The target was a bacterial 4Fe-4S dicluster domain-containing protein, with this sequence: MPTLCSHKECTGCATCFAVCPQHAISMEKDIYGFLYPKIDHNKCIECNLCEKKCPLLHKQEYKIPEKIIACYWKDEKKRIESTSGGIGTLLAQEFIKNNGIIYGCAFTPPFNICHIRCTTIENILRLRGSKYVQSEIHETYTKINEDLKTQKNVLFIGTPCQIAGIKARFPKHPNLFTVELICHGVPSCKFLKESIPSNILKKRIKQINFRSNSQYKFSLIEDNQILPSYQRSLSNDLYMKAFFNGITYRPSCLSCHFARKERNADMTIGDFWGLKSTKITDINKGVSLVLINTNAGKTLFNLCSDSLYSEERPYKEALDANEPLNHPIKKSIRYNVFRTLYPHFGYKYSLFFALPDKILAMKIKYYLKHNK

The starting design was a minibinder of 69 residues: MTEEQRKKLDEIADKLFEEFESFVDRVIEFLKNNGDSEEDEEELVKLASKFLRKFRKSVSKLVKLVKSI

Predicted starting complex, target first:
Amino acid sequence: MPTLCSHKECTGCATCFAVCPQHAISMEKDIYGFLYPKIDHNKCIECNLCEKKCPLLHKQEYKIPEKIIACYWKDEKKRIESTSGGIGTLLAQEFIKNNGIIYGCAFTPPFNICHIRCTTIENILRLRGSKYVQSEIHETYTKINEDLKTQKNVLFIGTPCQIAGIKARFPKHPNLFTVELICHGVPSCKFLKESIPSNILKKRIKQINFRSNSQYKFSLIEDNQILPSYQRSLSNDLYMKAFFNGITYRPSCLSCHFARKERNADMTIGDFWGLKSTKITDINKGVSLVLINTNAGKTLFNLCSDSLYSEERPYKEALDANEPLNHPIKKSIRYNVFRTLYPHFGYKYSLFFALPDKILAMKIKYYLKHNK
Amino acid sequence: MTEEQRKKLDEIADKLFEEFESFVDRVIEFLKNNGDSEEDEEELVKLASKFLRKFRKSVSKLVKLVKSI
Repeated sequence: MPTLCSHKECTGCATCFAVCPQHAISMEKDIYGFLYPKIDHNKCIECNLCEKKCPLLHKQEYKIPEKIIACYWKDEKKRIESTSGGIGTLLAQEFIKNNGIIYGCAFTPPFNICHIRCTTIENILRLRGSKYVQSEIHETYTKINEDLKTQKNVLFIGTPCQIAGIKARFPKHPNLFTVELICHGVPSCKFLKESIPSNILKKRIKQINFRSNSQYKFSLIEDNQILPSYQRSLSNDLYMKAFFNGITYRPSCLSCHFARKERNADMTIGDFWGLKSTKITDINKGVSLVLINTNAGKTLFNLCSDSLYSEERPYKEALDANEPLNHPIKKSIRYNVFRTLYPHFGYKYSLFFALPDKILAMKIKYYLKHNK
Repeated sequence: MTEEQRKKLDEIADKLFEEFESFVDRVIEFLKNNGDSEEDEEELVKLASKFLRKFRKSVSKLVKLVKSI
């Protein structure tokens, strides 16, 4: 029997699923909604390829960033419409214009979060909706393989652990480009669903967003509708409080091997928080952080450079502003409460017992707003 | 887990929820009867901190009970 990495360390990258020559591995959700590999012993031939390729059982080829860049899209309308400073959207646009294929996270009806294959500029907007939920990537491996075998340029945009899985399946491929997001940790799609009223979940949903008109707001849009059927502010929201406290994360996120200063993707992107002593004007409109880690990362950045204002910065500034580039979030008592109680009491009660102080504060704030 | 064990866990969780809601009622009554002075705010924080420490201990006991099953 092949020995896969421990449940605590498994990131759900699905490399094992993708490399199995007998298709003996399926990705199955646990009670928390996180995908884990399951081996069918009737199909397994004990070749151990899944074990040999698991990125958590083998040393990664990490790199220190060669350049650290603060940048934003010069087109002010596009900058404001985008998250951060627009680098993710601009890169996707330029990559497609150069006959590239993008794999990125999107909402998938009826209610799932998956990586999709994107070949059109119109579909880039689908890649913006799901940064606070783990995306399923296992079904993309076959499509990526087909694209690479036909010598197409492929850009995979995902979390560091997903990229480690993709790179383990397609090692050193000249047509594969990787962009990692700065990742704090991921809840399951099951928890996102359970944060939404059940009457809203009955509807045929086509789209979700975590930003609306540059506001920090969660929204759902039904089929055949232009306006959201449901929306809520994320500024004082229990789903987001759980996220920022690491309560609902996949177990591997609390000991994440990729929460470090050395990178495993061609390029790293995120928000440039805490930017100081800069010539950049209007920082509040969003500024992208870009780490260029490889020559392939430099090639990606050069596709965008004419459309960007950019400024080179010391890596210390990026590290100081982004805890996930230094260490994983510390496991908390709140995490243990939620994980232990969830199988028995469900999302609402378990979150209540994990966050009683936050809920009390919310109830006080509600009373004061209504009566004072 | 037996059905009896689950019923016991549910009873404990419901009791804790009731204690929390009763405390919320006390806080609301305090807010109705007191102003926004610095002294009133300090008293509210003190009440809430004391309750939350007790409540967290009870939740910890519930967690230990679930683990023992």

The site lay on helices near the target's C-terminus. It was largely hydrophobic, with F345, F352, F353 and P356 in the middle, V337, T340 and L341 to one side, and L360, I364 and Y367 to the other. The charged residues R334, D357 and K363 bordered this surface, and the binder covered it with two helices. All structures here were computed, not measured, and each effect on binding was judged from a modelled interface. Every round was compared with its parent, the best design up to that point.

The first round made the replacement V63P in the binder's second helix, where valine rested against the target's V337, T340 and L341. The modelled interface deteriorated sharply, and the binder could no longer be placed reliably. Proline lacks the amide hydrogen that helical hydrogen bonding requires, so it probably distorted the helix at the contact surface.

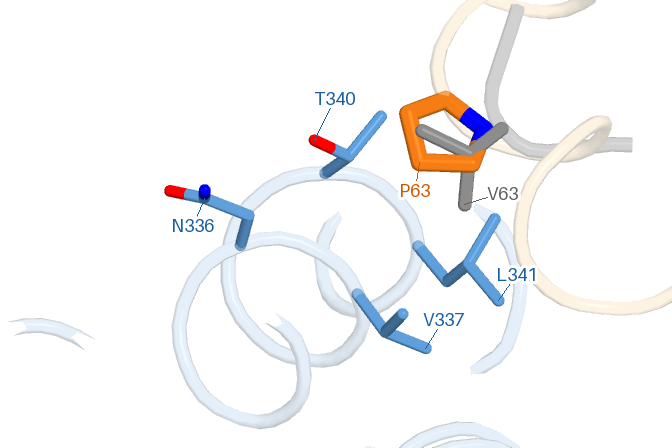
V63P, laid onto the parent's pose, near the target's N336, V337, T340 and L341, with the old side chain gray, the new one orange and target residues blue. Dashes in these pictures mark polar contacts in a single prediction; the description keeps to bonds found in a majority of the models.

Round 2 tested E21P in the first helix, at a glutamate that formed a salt bridge with the target's K363. The variant underperformed badly in silico, and its position on the target was uncertain. Besides removing the charge, a proline in mid-helix was likely to disturb neighbors such as the binder's F20.

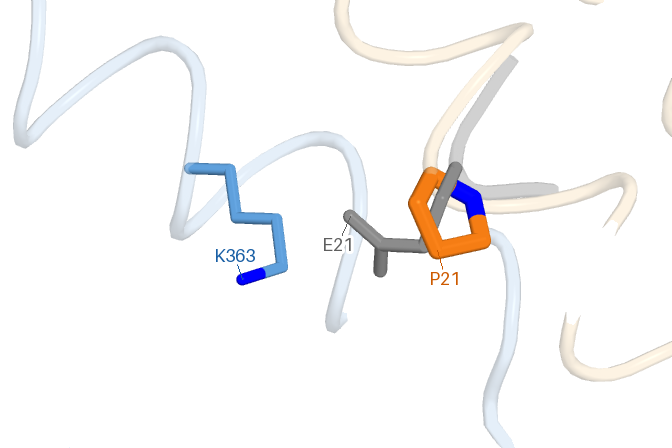
E21P beside the target's K363.

In round 3, A13W changed a first-helix alanine that sat against the target's F345 and F353. A large deterioration of the modelled interface followed, with no dependable docking arrangement. Aromatic neighbors can suit tryptophan, but a space occupied by a methyl group probably had no room for a double ring.

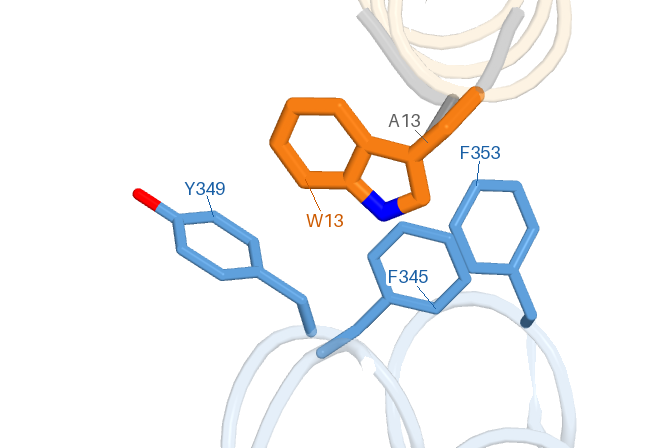
A13W with the target's F345, Y349 and F353.

Round 4 combined F20M and K67L. The binder's F20 reached across the target's F352, P356, I359, L360 and K363, while K67, near the end of the second helix, touched T340. The pair fell far short of the parent in silico. L67 still met T340, but M20 retained only F352 and P356, and the binder's L31 lost the target's L368. A flexible methionine seemed a poor substitute for the broad ring, although the two replacements could not be judged separately.

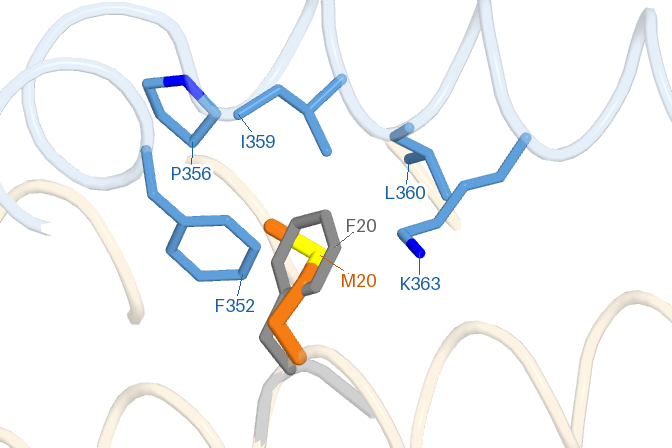
F20M among the target's F352, P356, I359, L360 and K363.

Round 5 returned to the glutamate paired with the target's K363, this time with E21S. The modelled interface deteriorated, and S21 made no lasting contact with the target. Serine gave up the salt bridge, the negative charge and some helix-forming tendency all at once, and any of these could have contributed.

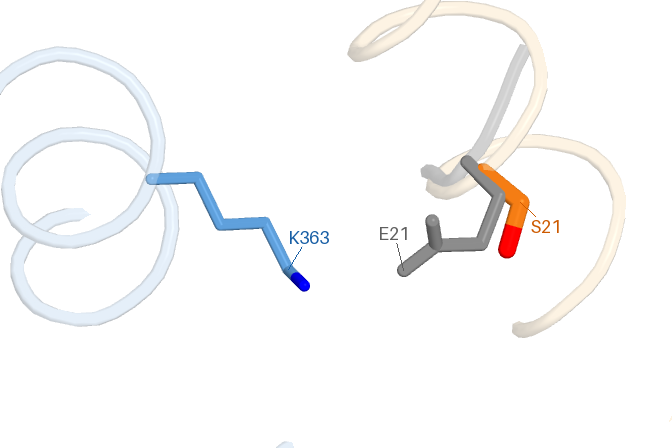
E21S near the target's K363.

The replacement in round 6 was L62S, at a second-helix leucine nestled among the target's L341, F345 and F353. In silico the variant underperformed by a wide margin, and no trustworthy placement emerged. A small, polar serine would probably have left this hydrophobic hollow unfilled, with no good partner for its hydroxyl group.

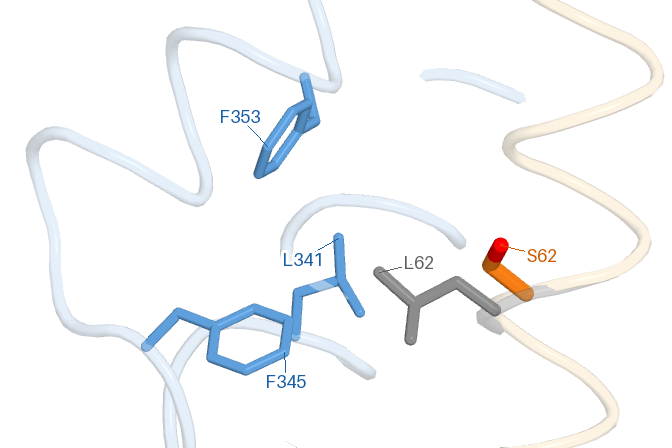
L62S with the target's L341, F345 and F353.

Round 7 made two replacements in the second helix, F55D and V63L. The binder's F55 lay against the target's F352, F353 and P356, and V63 against V337, T340 and L341. Together they caused a severe deterioration of the modelled interface and left the binder's position unresolved. Exchanging an aromatic ring for a charge on so nonpolar a patch was the likelier cause, but leucine at 63 was never tested alone.

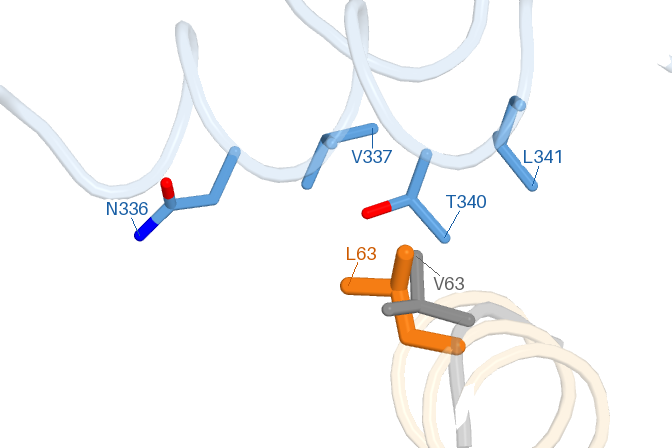
V63L beside the target's N336, V337, T340 and L341.

Round 8 paired I28F with N34H. The binder's I28, in the first helix, touched the target's Y367, whereas N34, in the loop, had no regular partner on the target. This variant outperformed the parent in silico. F28 kept Y367 and also reached K363, H34 formed a backbone hydrogen bond with the target's K372, and the binder's F17 lost contact with Y349. The larger ring plausibly covered more of the tyrosine and the lysine's hydrocarbon stem, though either replacement could have supplied the gain. Both were carried forward in the new parent.

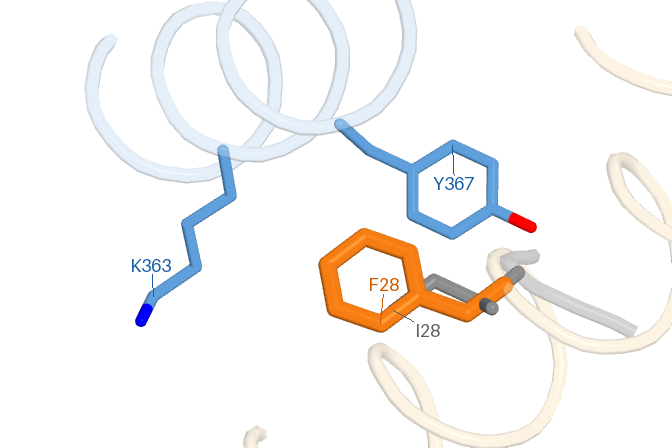
I28F with the target's K363 and Y367.

In round 9, F23Y added a hydroxyl group to a first-helix ring that leaned on the target's L360. The modelled interface deteriorated. Y23 still touched L360, so the contacts did not explain the result. One possibility was that the hydroxyl was poorly accommodated in nonpolar surroundings.

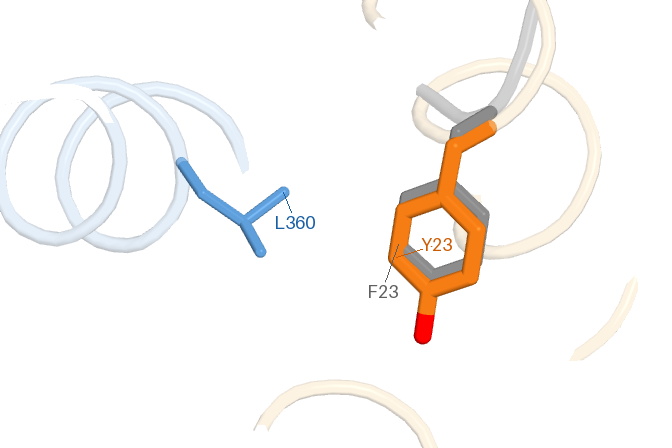
F23Y against the target's L360.

Round 10 introduced R56W in the second helix. The arginine lay against the target's D357 and formed a salt bridge with it, but was also close to the positively charged R334. With this replacement the modelled interface improved. W56 gave up D357 and settled against the target's I333, V337, A354 and P356. Covering that nonpolar patch, together with relief of the repulsion from R334, apparently outweighed the lost salt bridge. The design carrying F28, H34 and W56 became the parent.

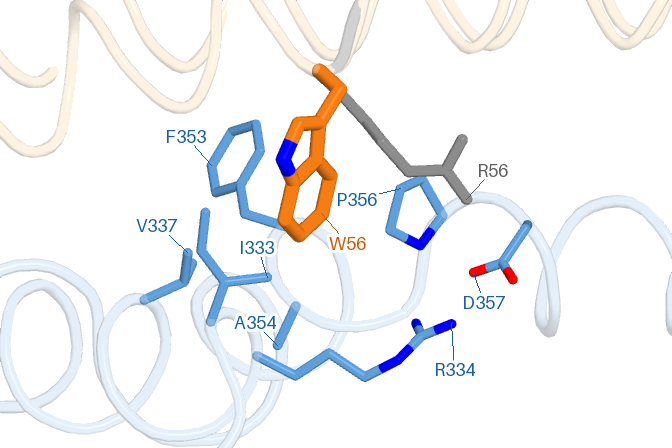
R56W among the target's I333, R334, V337, F353, A354, P356 and D357.

Round 11 tested K67A, shortening the binder lysine that touched the target's T340. The variant performed about as well as the parent in silico and was not adopted. A67 only grazed T340, which suggested that the long side chain had contributed little at this edge of the site.

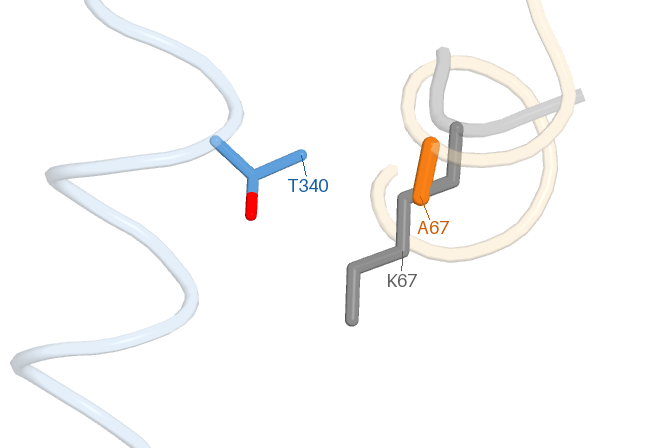
K67A beside the target's T340.

Round 12 made L16F and V24E, both in the first helix. The binder's L16 contacted the target's F353, and V24 contacted K363. The modelled interface deteriorated greatly. F16 stayed against F353, and E24 kept its contact with K363 while adding a salt bridge, but the binder's F20 lost I359, L360 and K363. Since the replacements flanked F20 on the same face of the helix, either might have displaced it. The new charge pair evidently did not make up for the damage.

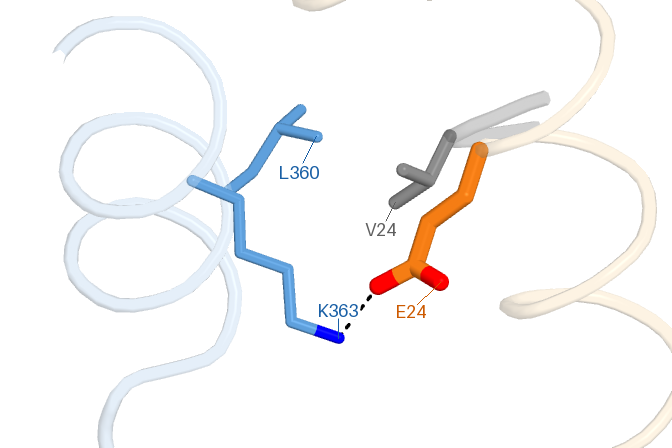
V24E with the target's L360 and K363.

In round 13, V63A was combined with K67A. The binder's V63 covered the target's V337, T340 and L341, and K67 met T340. The double variant underperformed in silico. A63 lost V337 and merely brushed T340 and L341, while A67 hardly reached T340. Because K67A alone had made little difference, the loss pointed to the missing bulk of valine at 63, at least when the lysine was also absent.

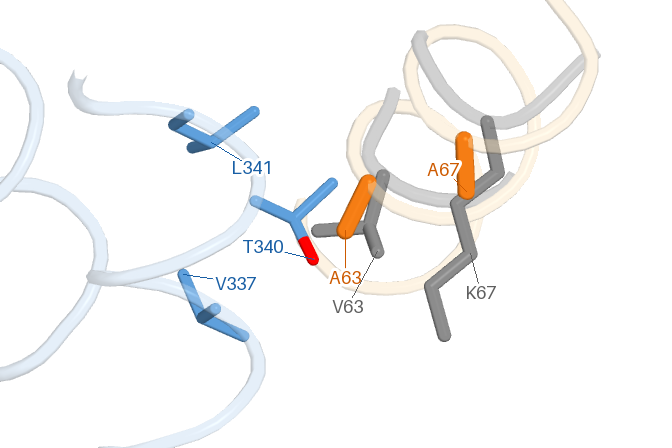
V63A and K67A with the target's V337, T340 and L341.

Round 14 used E21D to shorten the binder's salt-bridge partner for the target's K363. The modelled interface held roughly level, and the parent was retained. D21 had no persistent target contact, while the binder's F17 gained one with F353. The salt bridge itself therefore seemed dispensable. Aspartate was tolerated where serine had not been, perhaps because a negative charge near K363 was enough, although the two were tested in different parents.

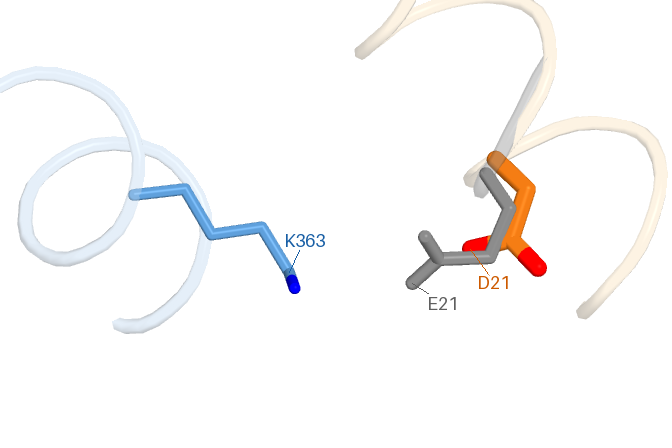
E21D near the target's K363.

Round 15 applied F20L to the binder ring that spanned the target's F352, P356, I359, L360 and K363. The variant underperformed its parent in silico, and L20 kept only F352. Elsewhere the binder's A13, F17 and V66 gained Y349, F353 and F345, respectively, while L52 lost L360 and F55 lost F352. Leucine was presumably too small to span the site, and the surrounding contacts shifted without compensating. This agreed with the reduced reach of methionine in round 4.

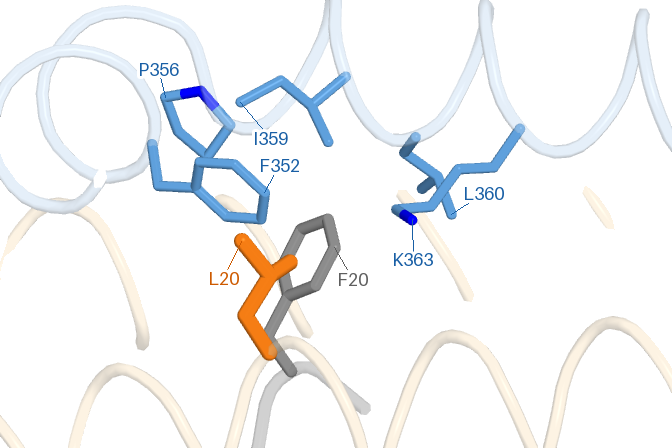
F20L among the target's F352, P356, I359, L360 and K363.

Round 16 combined S60V and V63A in the second helix. The binder's S60 had no consistent contact with the target, while V63 rested on V337, T340 and L341. In silico the result was essentially a tie, so the parent stayed. V60 lightly touched the target's I333, A63 kept only faint contact with the valine's partners, and K67 lost T340. Given round 13, V60 may have offset a cost of A63, but it was not tested alone.

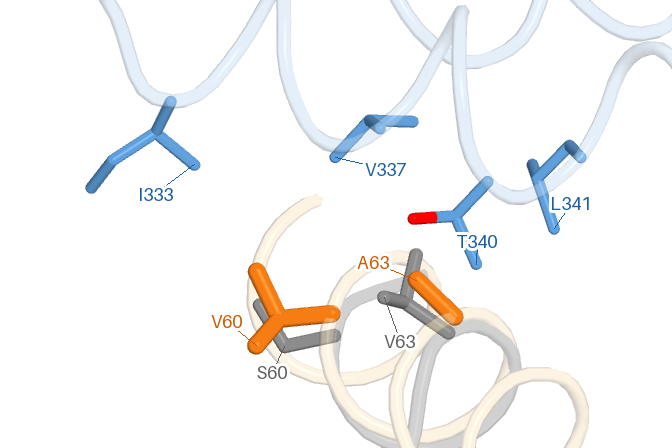
S60V and V63A with the target's I333, V337, T340 and L341.

The best design overall came from round 10. It carried I28F, N34H and R56W and outperformed the starting design in silico. Its interface was predicted with confidence, although the hydrogen bond from H34 seen in round 8 was not among its final contacts.

Its sequence was: MTEEQRKKLDEIADKLFEEFESFVDRVFEFLKNHGDSEEDEEELVKLASKFLRKFWKSVSKLVKLVKSI

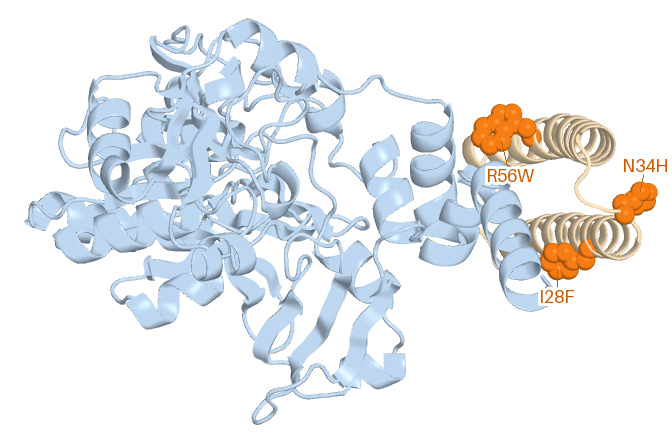
The final complex, with the target pale blue, the binder pale orange and the side chains that differ from the start as orange spheres.

For this target, the predictions favored two unbroken helices presenting closely fitted hydrophobic side chains. At the center, they preferred phenylalanine at binder position 20, reaching from the target's F352 to K363, and leucine at 62, against L341, F345 and F353. They preferred phenylalanine to tyrosine at 23 and a small residue to tryptophan at 13. Tryptophan at 56, over the target's I333, V337, A354 and P356, was the one gain traceable to a single replacement. Phenylalanine at 55 and 28 and valine at 63 also appeared suitable, though that evidence came from paired replacements.

At the margins, the predictions tolerated alanine at binder position 67 and either acidic residue at 21. They disfavored proline within the helices, serine at 21 or 62, and replacements that shrank or dislodged the side chain at 20. Salt bridges were a poor guide to predicted binding, which depended more consistently on how well the binder covered the target's nonpolar surface.